# Designing a minibinder for a Streptomyces serine/threonine protein kinase

The target sequence, possibly a single domain of the kinase: MTFGAAGDDRTLAITYSKRVGPDPVAVWRDEVEPNLEQSGDYRRIGEIRATTYQGREAADMEWTADVDGTRVHTFGRGFLLGEGRSFSLRWTTPDADWEDKANQEALRAFLKTFRPGSG

The starting binder, 81 residues long: MKDFEFFSNVESIIKIIFYANDEGIPIKLIKQTDSPYFGKEVEVSKVGDKYRVYIKDGGKSEIVWMDREEIIKFVREFFFQ

Computed backbone of the complex, before any changes:
Amino acid sequence: MTFGAAGDDRTLAITYSKRVGPDPVAVWRDEVEPNLEQSGDYRRIGEIRATTYQGREAADMEWTADVDGTRVHTFGRGFLLGEGRSFSLRWTTPDADWEDKANQEALRAFLKTFRPGSG
Amino acid sequence: MKDFEFFSNVESIIKIIFYANDEGIPIKLIKQTDSPYFGKEVEVSKVGDKYRVYIKDGGKSEIVWMDREEIIKFVREFFFQ
């Protein structure tokens, strides 16, 4: 394979918002997913899953899409701080690399490190 | 704001930025203040021994080069302002 012009196509996006609704599943489905569906060949993987993250209401969503000529795979976790405030984490890699051990270890490290008490 | 849970999350983000950037992974920071579709956006990446900070705020964008100490101050101001 020829080395391409693109460097590292992995990224972590962290979003802070002050205007989300009170249901983290609905935030993904109703406030975020409509914009993601504008990406090429967007496909959600499985269900949006309610969970608890550091004692907070949270939800996970996983999807693939075509972005700038590359199929990418994203896992996102959003959690609520109360009063319409939230953080979300989105870890993105090329789809072909999603199952690489290093990329899965990075996701686990980010999820462990993001919260108070991890440091 | 006096939410020290929020403060702790911001400090965790700083740790994540340095951890990720040392591995060659750029970090995007997005703050949505007025609309879920538009907000302040920053991308931090490490280029050699410096940090490249791309800042997009409304119709303006710029690139600022920072050292580690400047990144810490910038991230705190980004989320607290």
């Amino acid at each position: 394979m020829t080395f391409g012009a693109a460097g590292d196509d992995r990224t972590l996006a962290i979003t802070y918002s002050k205007r989300v609704g009170p249901d983290p599943v609905a935030v993904w489905r109703d406030e975020v997913e409509p914009n993601l569906e504008q990406s090429g060949d967007y496909r959600r993987i499985g269900e949006i899953r309610a969970t608890t993250y550091q004692g907070r209401e949270a939800a996970d969503m996983e999807w693939t899409a075509d972005v700038d000529g590359t199929r990418v795979h994203t896992f996102g976790r959003g959690f609520l701080l109360g009063e319409g405030r939230s953080f979300s984490l989105r870890w993105t890699t090329p789809d072909a690399d999603w199952e690489d051990k290093a990329n899965q270890e990075a996701l686990r490290a980010f999820l462990k490190t993001f919260r108070p008490g991890s440091g | 704001m006096k939410d020290f849970e929020f403060f702790s999350n911001v400090e965790s983000i700083i740790k994540i930025i340095f951890y990720a950037n040392d591995e060659g992974i750029p970090i995007k920071l997005i703050k949505q203040t007025d609309s879920p579709y538009f907000g302040k956006e920053v991308e931090v990446s490490k280029v050699g021994d410096k940090y490249r900070v791309y800042i997009k705020d409304g119709g303006k964008s710029e690139i600022v080069w920072m050292d580690r100490e400047e990144i810490i101050k910038f991230v705190r101001e980004f989320f607290f302002q």

The binder's first helix lies across a largely hydrophobic target surface that includes I14, Y16, F87, F110 and F114, with R56 at one end. Its first strand and the adjoining loops pair with the target backbone from L12 to K18. Every structure and binding effect here, however plausible, is computed rather than measured. Each candidate is made from the incumbent, the best design so far, and compared with it.

## 1. M1Y/I25W/P26L

Binder M1 grazes target Y16, I25 rests on target R10 and W91, and P26 shares a backbone hydrogen bond with target L12. What happens when all three grow? The candidate ranks far worse, with no reliable bound structure. Crowding or loss of proline's rigidity may disturb the loop.

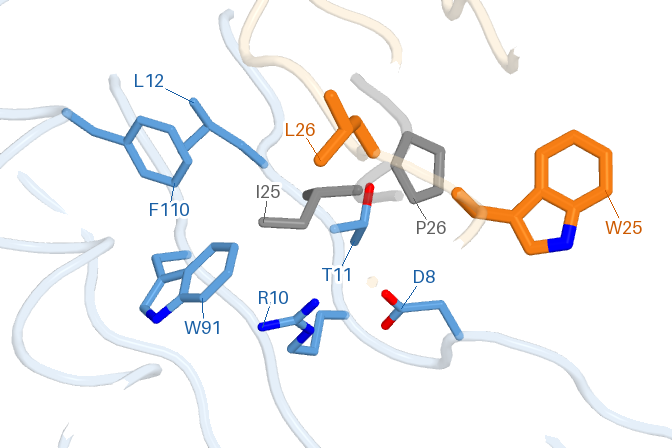
I25W/P26L overlaid on the earlier pose near target R10, L12 and W91, with old side chains gray, new ones orange and target residues blue. Each close-up shows one of several predicted models, with close polar atoms joined by dashes; the description keeps to bonds found in a majority of the models.

## 2. I30T/Q32K/Q81N

Binder I30 and Q32 pair with the target backbone and touch its T15, while Q81 has no lasting partner. How do three polar replacements fare? They bring a predicted gain and are carried forward. Backbone pairing persists, and binder F79 now reaches target F87. Threonine may suit its polar neighbor better than isoleucine, though its effect is not isolated.

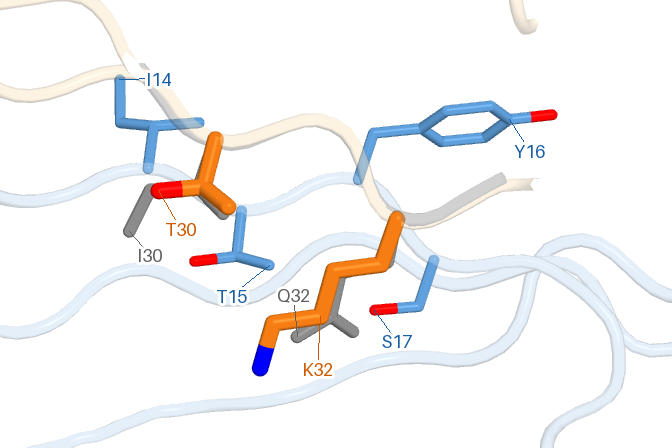
Q32K and I30T beside target I14, T15, Y16 and S17.

## 3. I16L/I25V/K56R

What do conservative replacements do where binder I16 meets target F110, T113 and F114, I25 meets target R10, T11 and W91, and K56 is free of the target? The modelled interface deteriorates. L16 adds target L12, V25 trades target R10 for F110, and the new arginine brushes target M1. These contacts offer no clear explanation.

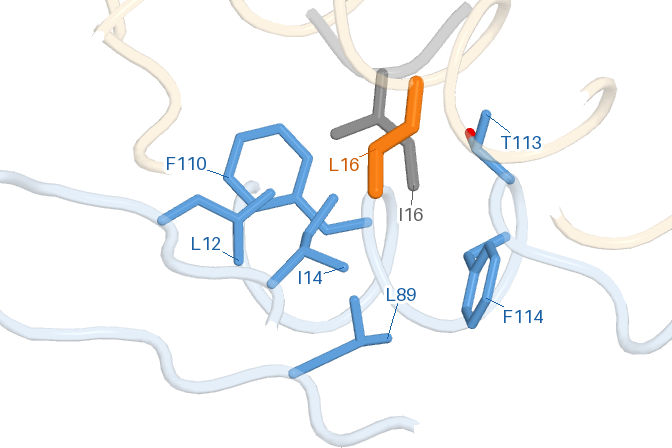
I16L among target L12, F110, T113 and F114.

## 4. I27K/R52L

Binder I27 lies against target L12, and R52 hardly reaches target M1. What if the first gains a charge and the second loses one? A much weaker binder is expected, and no convincing complex emerges. Burying lysine beside a leucine is probably costly, although R52L may contribute.

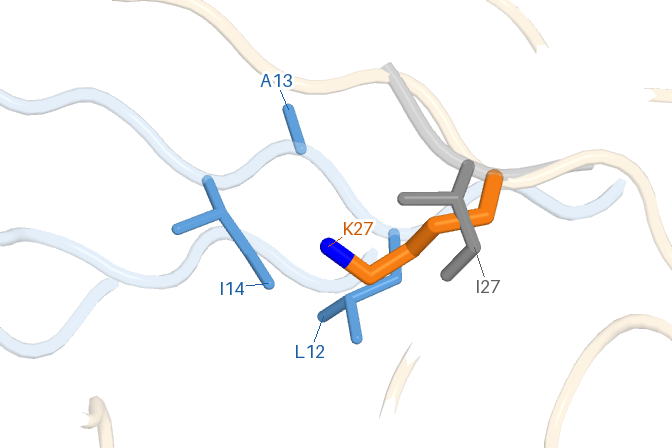
I27K overlaid on the earlier pose beside target L12, A13 and I14.

## 5. S8L/I16D

Binder S8 skims target P116, while I16 sits against target F110, T113 and F114. How does reversing their polarities play out? The predicted loss is large. L8 settles on target P116, but D16 keeps only a hydrogen bond to target T113, likely poor compensation for placing a charge among aromatic rings.

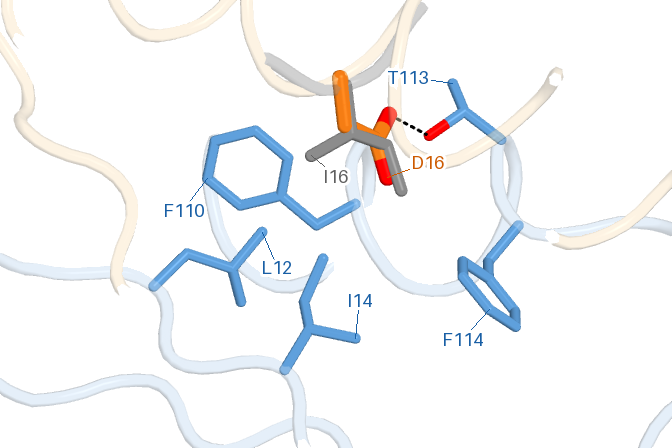
I16D near target F110, T113 and F114.

## 6. K31L/K32Y

What follows from replacing two binder lysines, K31 on target Y16 and K32 on target T15 and S17? The candidate is predicted to bind far worse. Both positions keep their partners, so the contacts leave this unexplained.

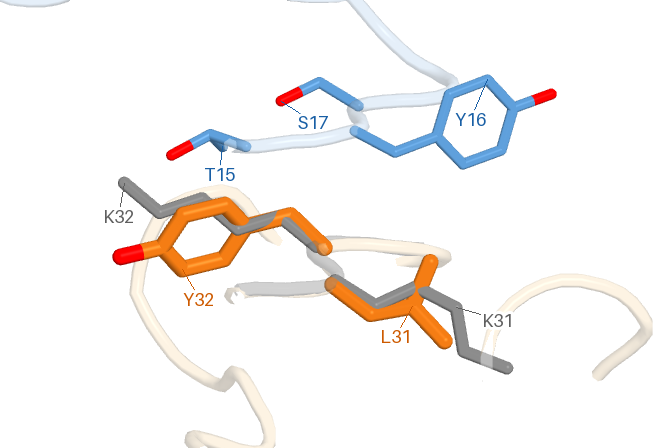
K32Y and K31L along target T15, Y16 and S17.

## 7. F6P/Y19N

Binder F6 touches target Y16 and F87, and Y19 touches target A109 and F110. How does the helix fare without these rings? It ranks worse. Both positions disengage, and the salt bridge from binder E5 to target R56 disappears, despite new contacts mid-helix. Lost aromatic packing and proline's tendency to distort helices are plausible causes.

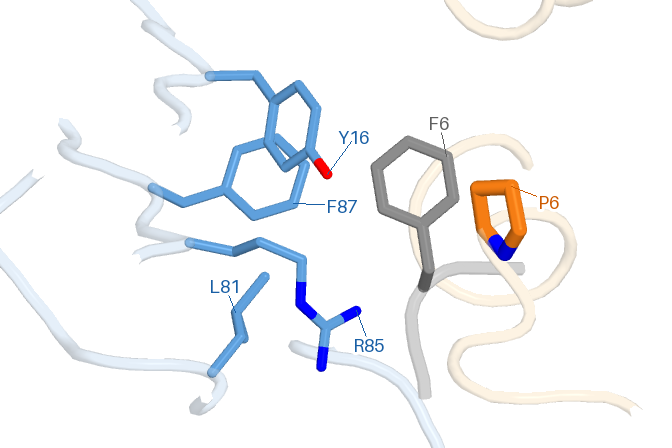
F6P facing target Y16, L81, R85 and F87.

## 8. T30S/F79V

Suppose we shrink binder T30, beside target T15, and binder F79, against target Y16 and F87: what changes? The result is a predicted loss. S30 preserves the strand contacts, whereas V79 no longer holds onto the target, which suggests that the missing ring matters more.

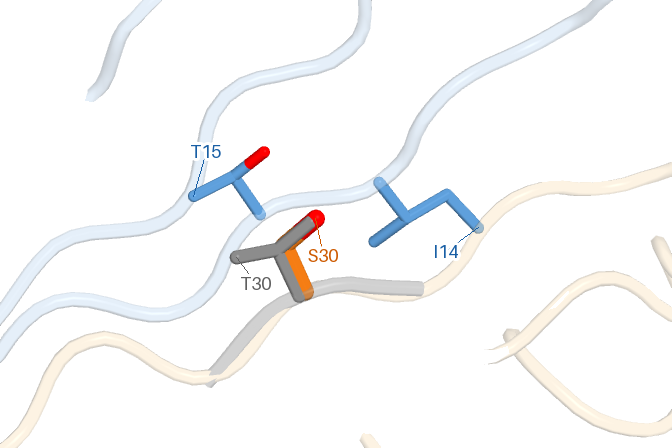
T30S beside target I14 and T15.

## 9. Y19M/I27K/F79Y

Binder Y19 contacts target A109 and F110, I27 contacts target L12, and F79 contacts target Y16 and F87. What comes of altering all three patches? The candidate ranks far worse and cannot be placed reliably. I27K also appears in candidate 4, making it a suspect, though neither tests it alone.

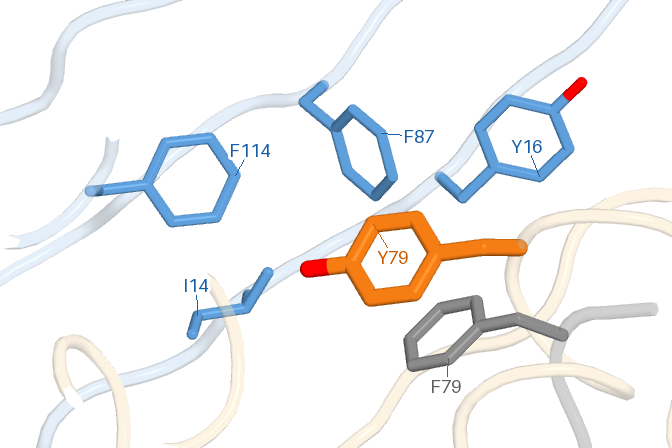
F79Y overlaid on the earlier pose near target Y16, F87 and F114.

## 10. F6Q/I25L

Can glutamine stand in for binder F6 on target Y16 and F87, and leucine for I25 on target R10, T11 and W91? The modelled interface deteriorates sharply. Q6 finds no steady partner, L25 loses target T11, and binder P26 loses its backbone bond to target L12. Both a vacated aromatic patch and looser strand pairing may count.

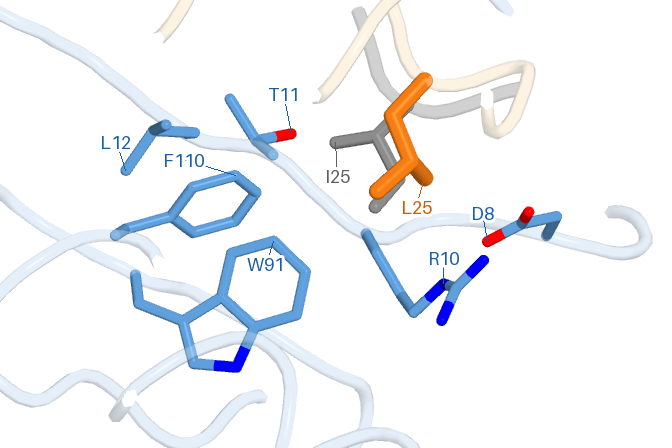
I25L near target R10, T11, L12 and W91.

## 11. N9E/K31V

Binder N9 leans on target F87, and K31 on target Y16. What does adding an acid and removing a base do? This candidate is expected to be a stronger binder and becomes the incumbent. E9 forms a salt bridge with target R56 and lies against target L81, F114 and P116, while V31 scarcely reaches target Y16. The new charge pair is the likeliest reason, although valine's preference for strands could help.

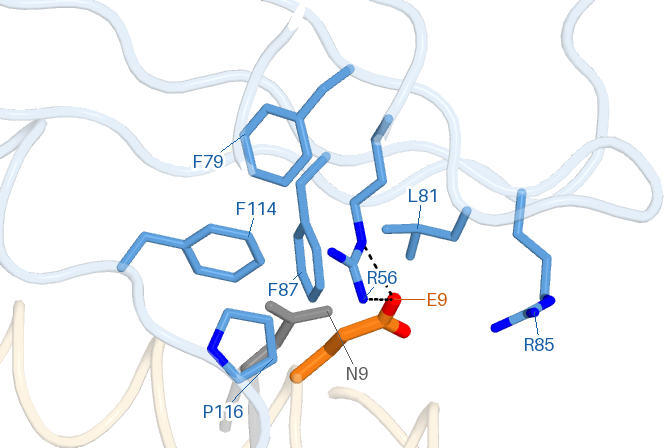
N9E among target R56, L81, F87, F114 and P116.

## 12. E9F/I17M/T30Q

Binder E9 pairs with target R56, I17 touches target I14, and T30 hydrogen-bonds to target T15. How do bulkier or longer side chains compare? They rank worse. F9 spreads over the hydrophobic surface but cannot form the salt bridge, M17 loses contact, and Q30 gives up the bond to target T15. Extra packing apparently fails to repay those losses.

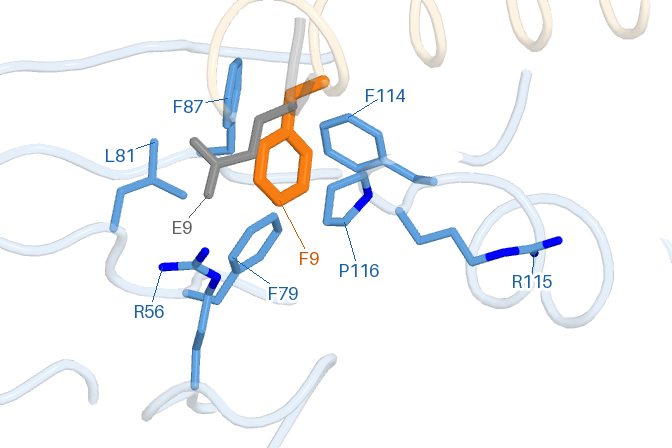
E9F among target R56, L81, F87 and F114.

## 13. E9T/I16F

What if binder E9, the partner of target R56, shortens while I16, on target L89, T113 and F114, becomes aromatic? A large predicted loss follows. T9 hydrogen-bonds to the backbone of target G117 but lacks the salt bridge, and F16 shifts toward target L12, I14 and F110. The missing charge and an awkwardly fitting ring may both contribute.

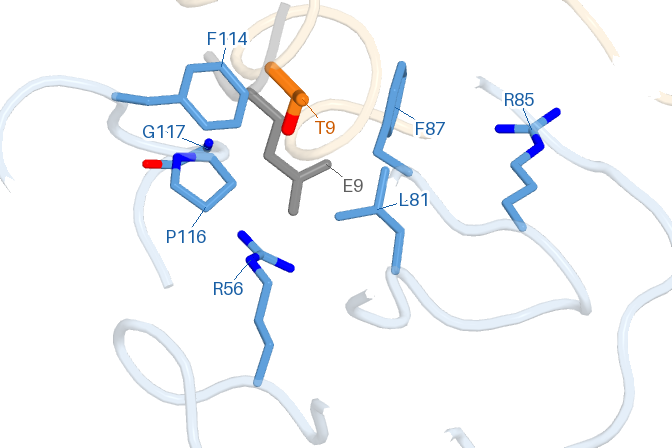
E9T near target R56, L81, P116 and G117.

## 14. S12W/G24I/I27M

Binder S12 hydrogen-bonds to the target backbone at T113 and R115, G24 has no stable contact, and I27 covers target L12 and I14. How are these hydrophobic replacements received? The design is predicted to bind far worse, with no dependable docking arrangement. Tryptophan probably overfills serine's space, though the other replacements could also be responsible.

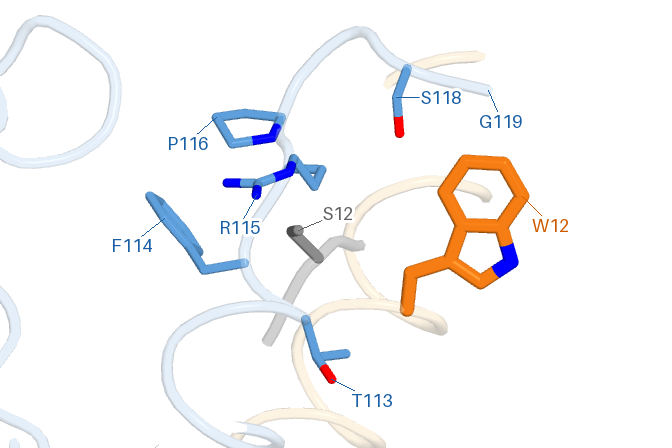
S12W overlaid on the earlier pose by target T113, F114, R115 and P116.

## 15. E5D/E9D

Binder E5 and E9 both form salt bridges with target R56. Does length matter if charge stays the same? The shorter pair is expected to make a weaker binder. D9 retains its bridge but leaves target L81 and P116, and D5 only grazes the arginine. Glutamate's extra reach seems useful.

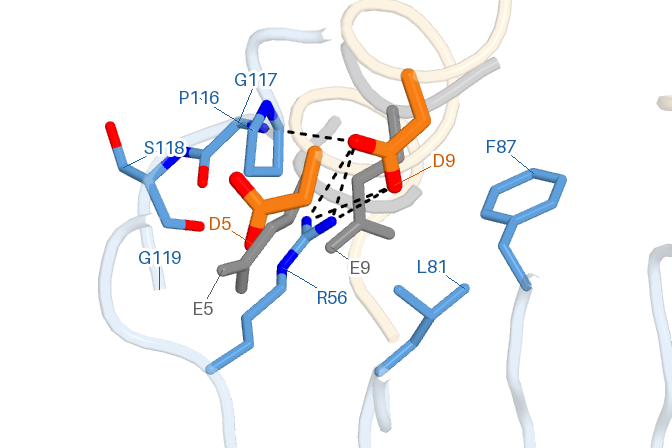
E9D and E5D around target R56, L81, F87 and P116.

## 16. F6W/A20I

Binder F6 sits among target Y16, L81, R85 and F87, and A20 meets target F110. What does more hydrophobic bulk bring? The candidate ranks far worse. I20 adds target L12, but W6 loses target L81 and R85, and packing thins at binder E9 and I16. The larger side chains may push the helix out of place.

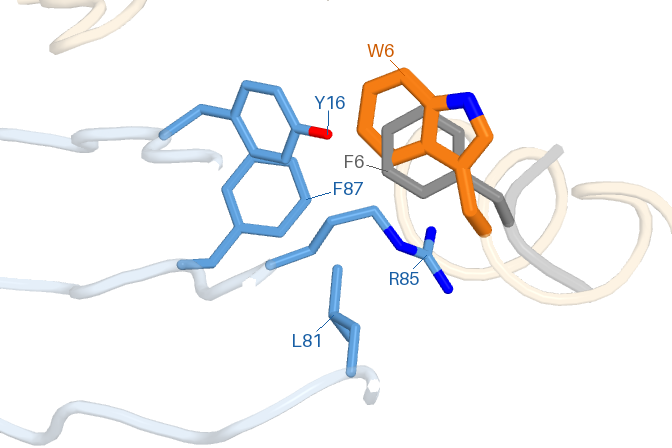
F6W against target Y16, L81, R85 and F87.

## 17. E9I/I16L

How does isoleucine serve in place of binder E9 at target R56, with leucine replacing I16 at target L89, T113 and F114? The modelled interface deteriorates. I9 makes hydrophobic contacts without a salt bridge, and L16 exchanges target L89 and F114 for L12 and F110. Losing the charge pair is again a plausible cause, although I16L also features in an earlier predicted loss.

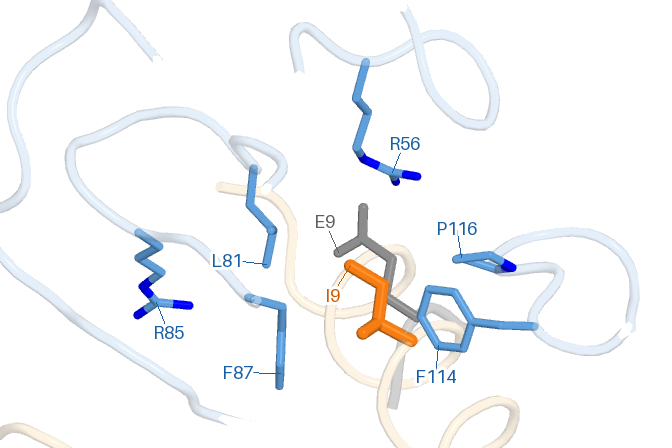
E9I among target R56, L81, F87, F114 and P116.

## What this target wants

Candidate 11 is the best overall. It carries N9E/I30T/K31V/Q32K/Q81N, ranks far better than the start, and has a confidently predicted interface.

Its sequence: MKDFEFFSEVESIIKIIFYANDEGIPIKLTVKTDSPYFGKEVEVSKVGDKYRVYIKDGGKSEIVWMDREEIIKFVREFFFN

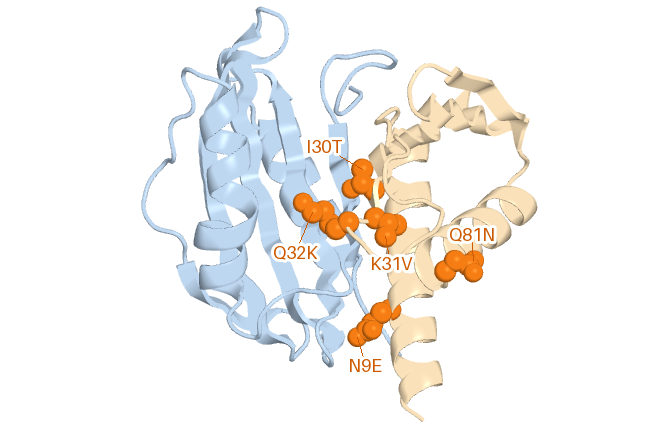
The final complex, with the target pale blue, the binder pale orange and side chains that differ from the start as orange spheres.

Because replacements always come in groups, preferences at single positions remain inferences. On the binder's first helix, the predictions favor glutamates at 5 and 9 that reach target R56, phenylalanine at 6, and a small hydrogen-bonding serine at 12. Binder I13, I16, Y19 and A20 cover the hydrophobic surface around target F110 and F114, while binder F79 adds a ring against target Y16 and F87.

Along the binder's pairing strand and its loops, they favor intact backbone bonds to target L12, I14 and Y16, isoleucines at 25 and 27, and the polar T30 and K32 near target T15. They disfavor charge at binder positions 16 and 27, shorter or neutral replacements for E9, loss of the rings at 6 and 79, and added bulk at 6, 12, 16 and 20, even where it creates new contacts.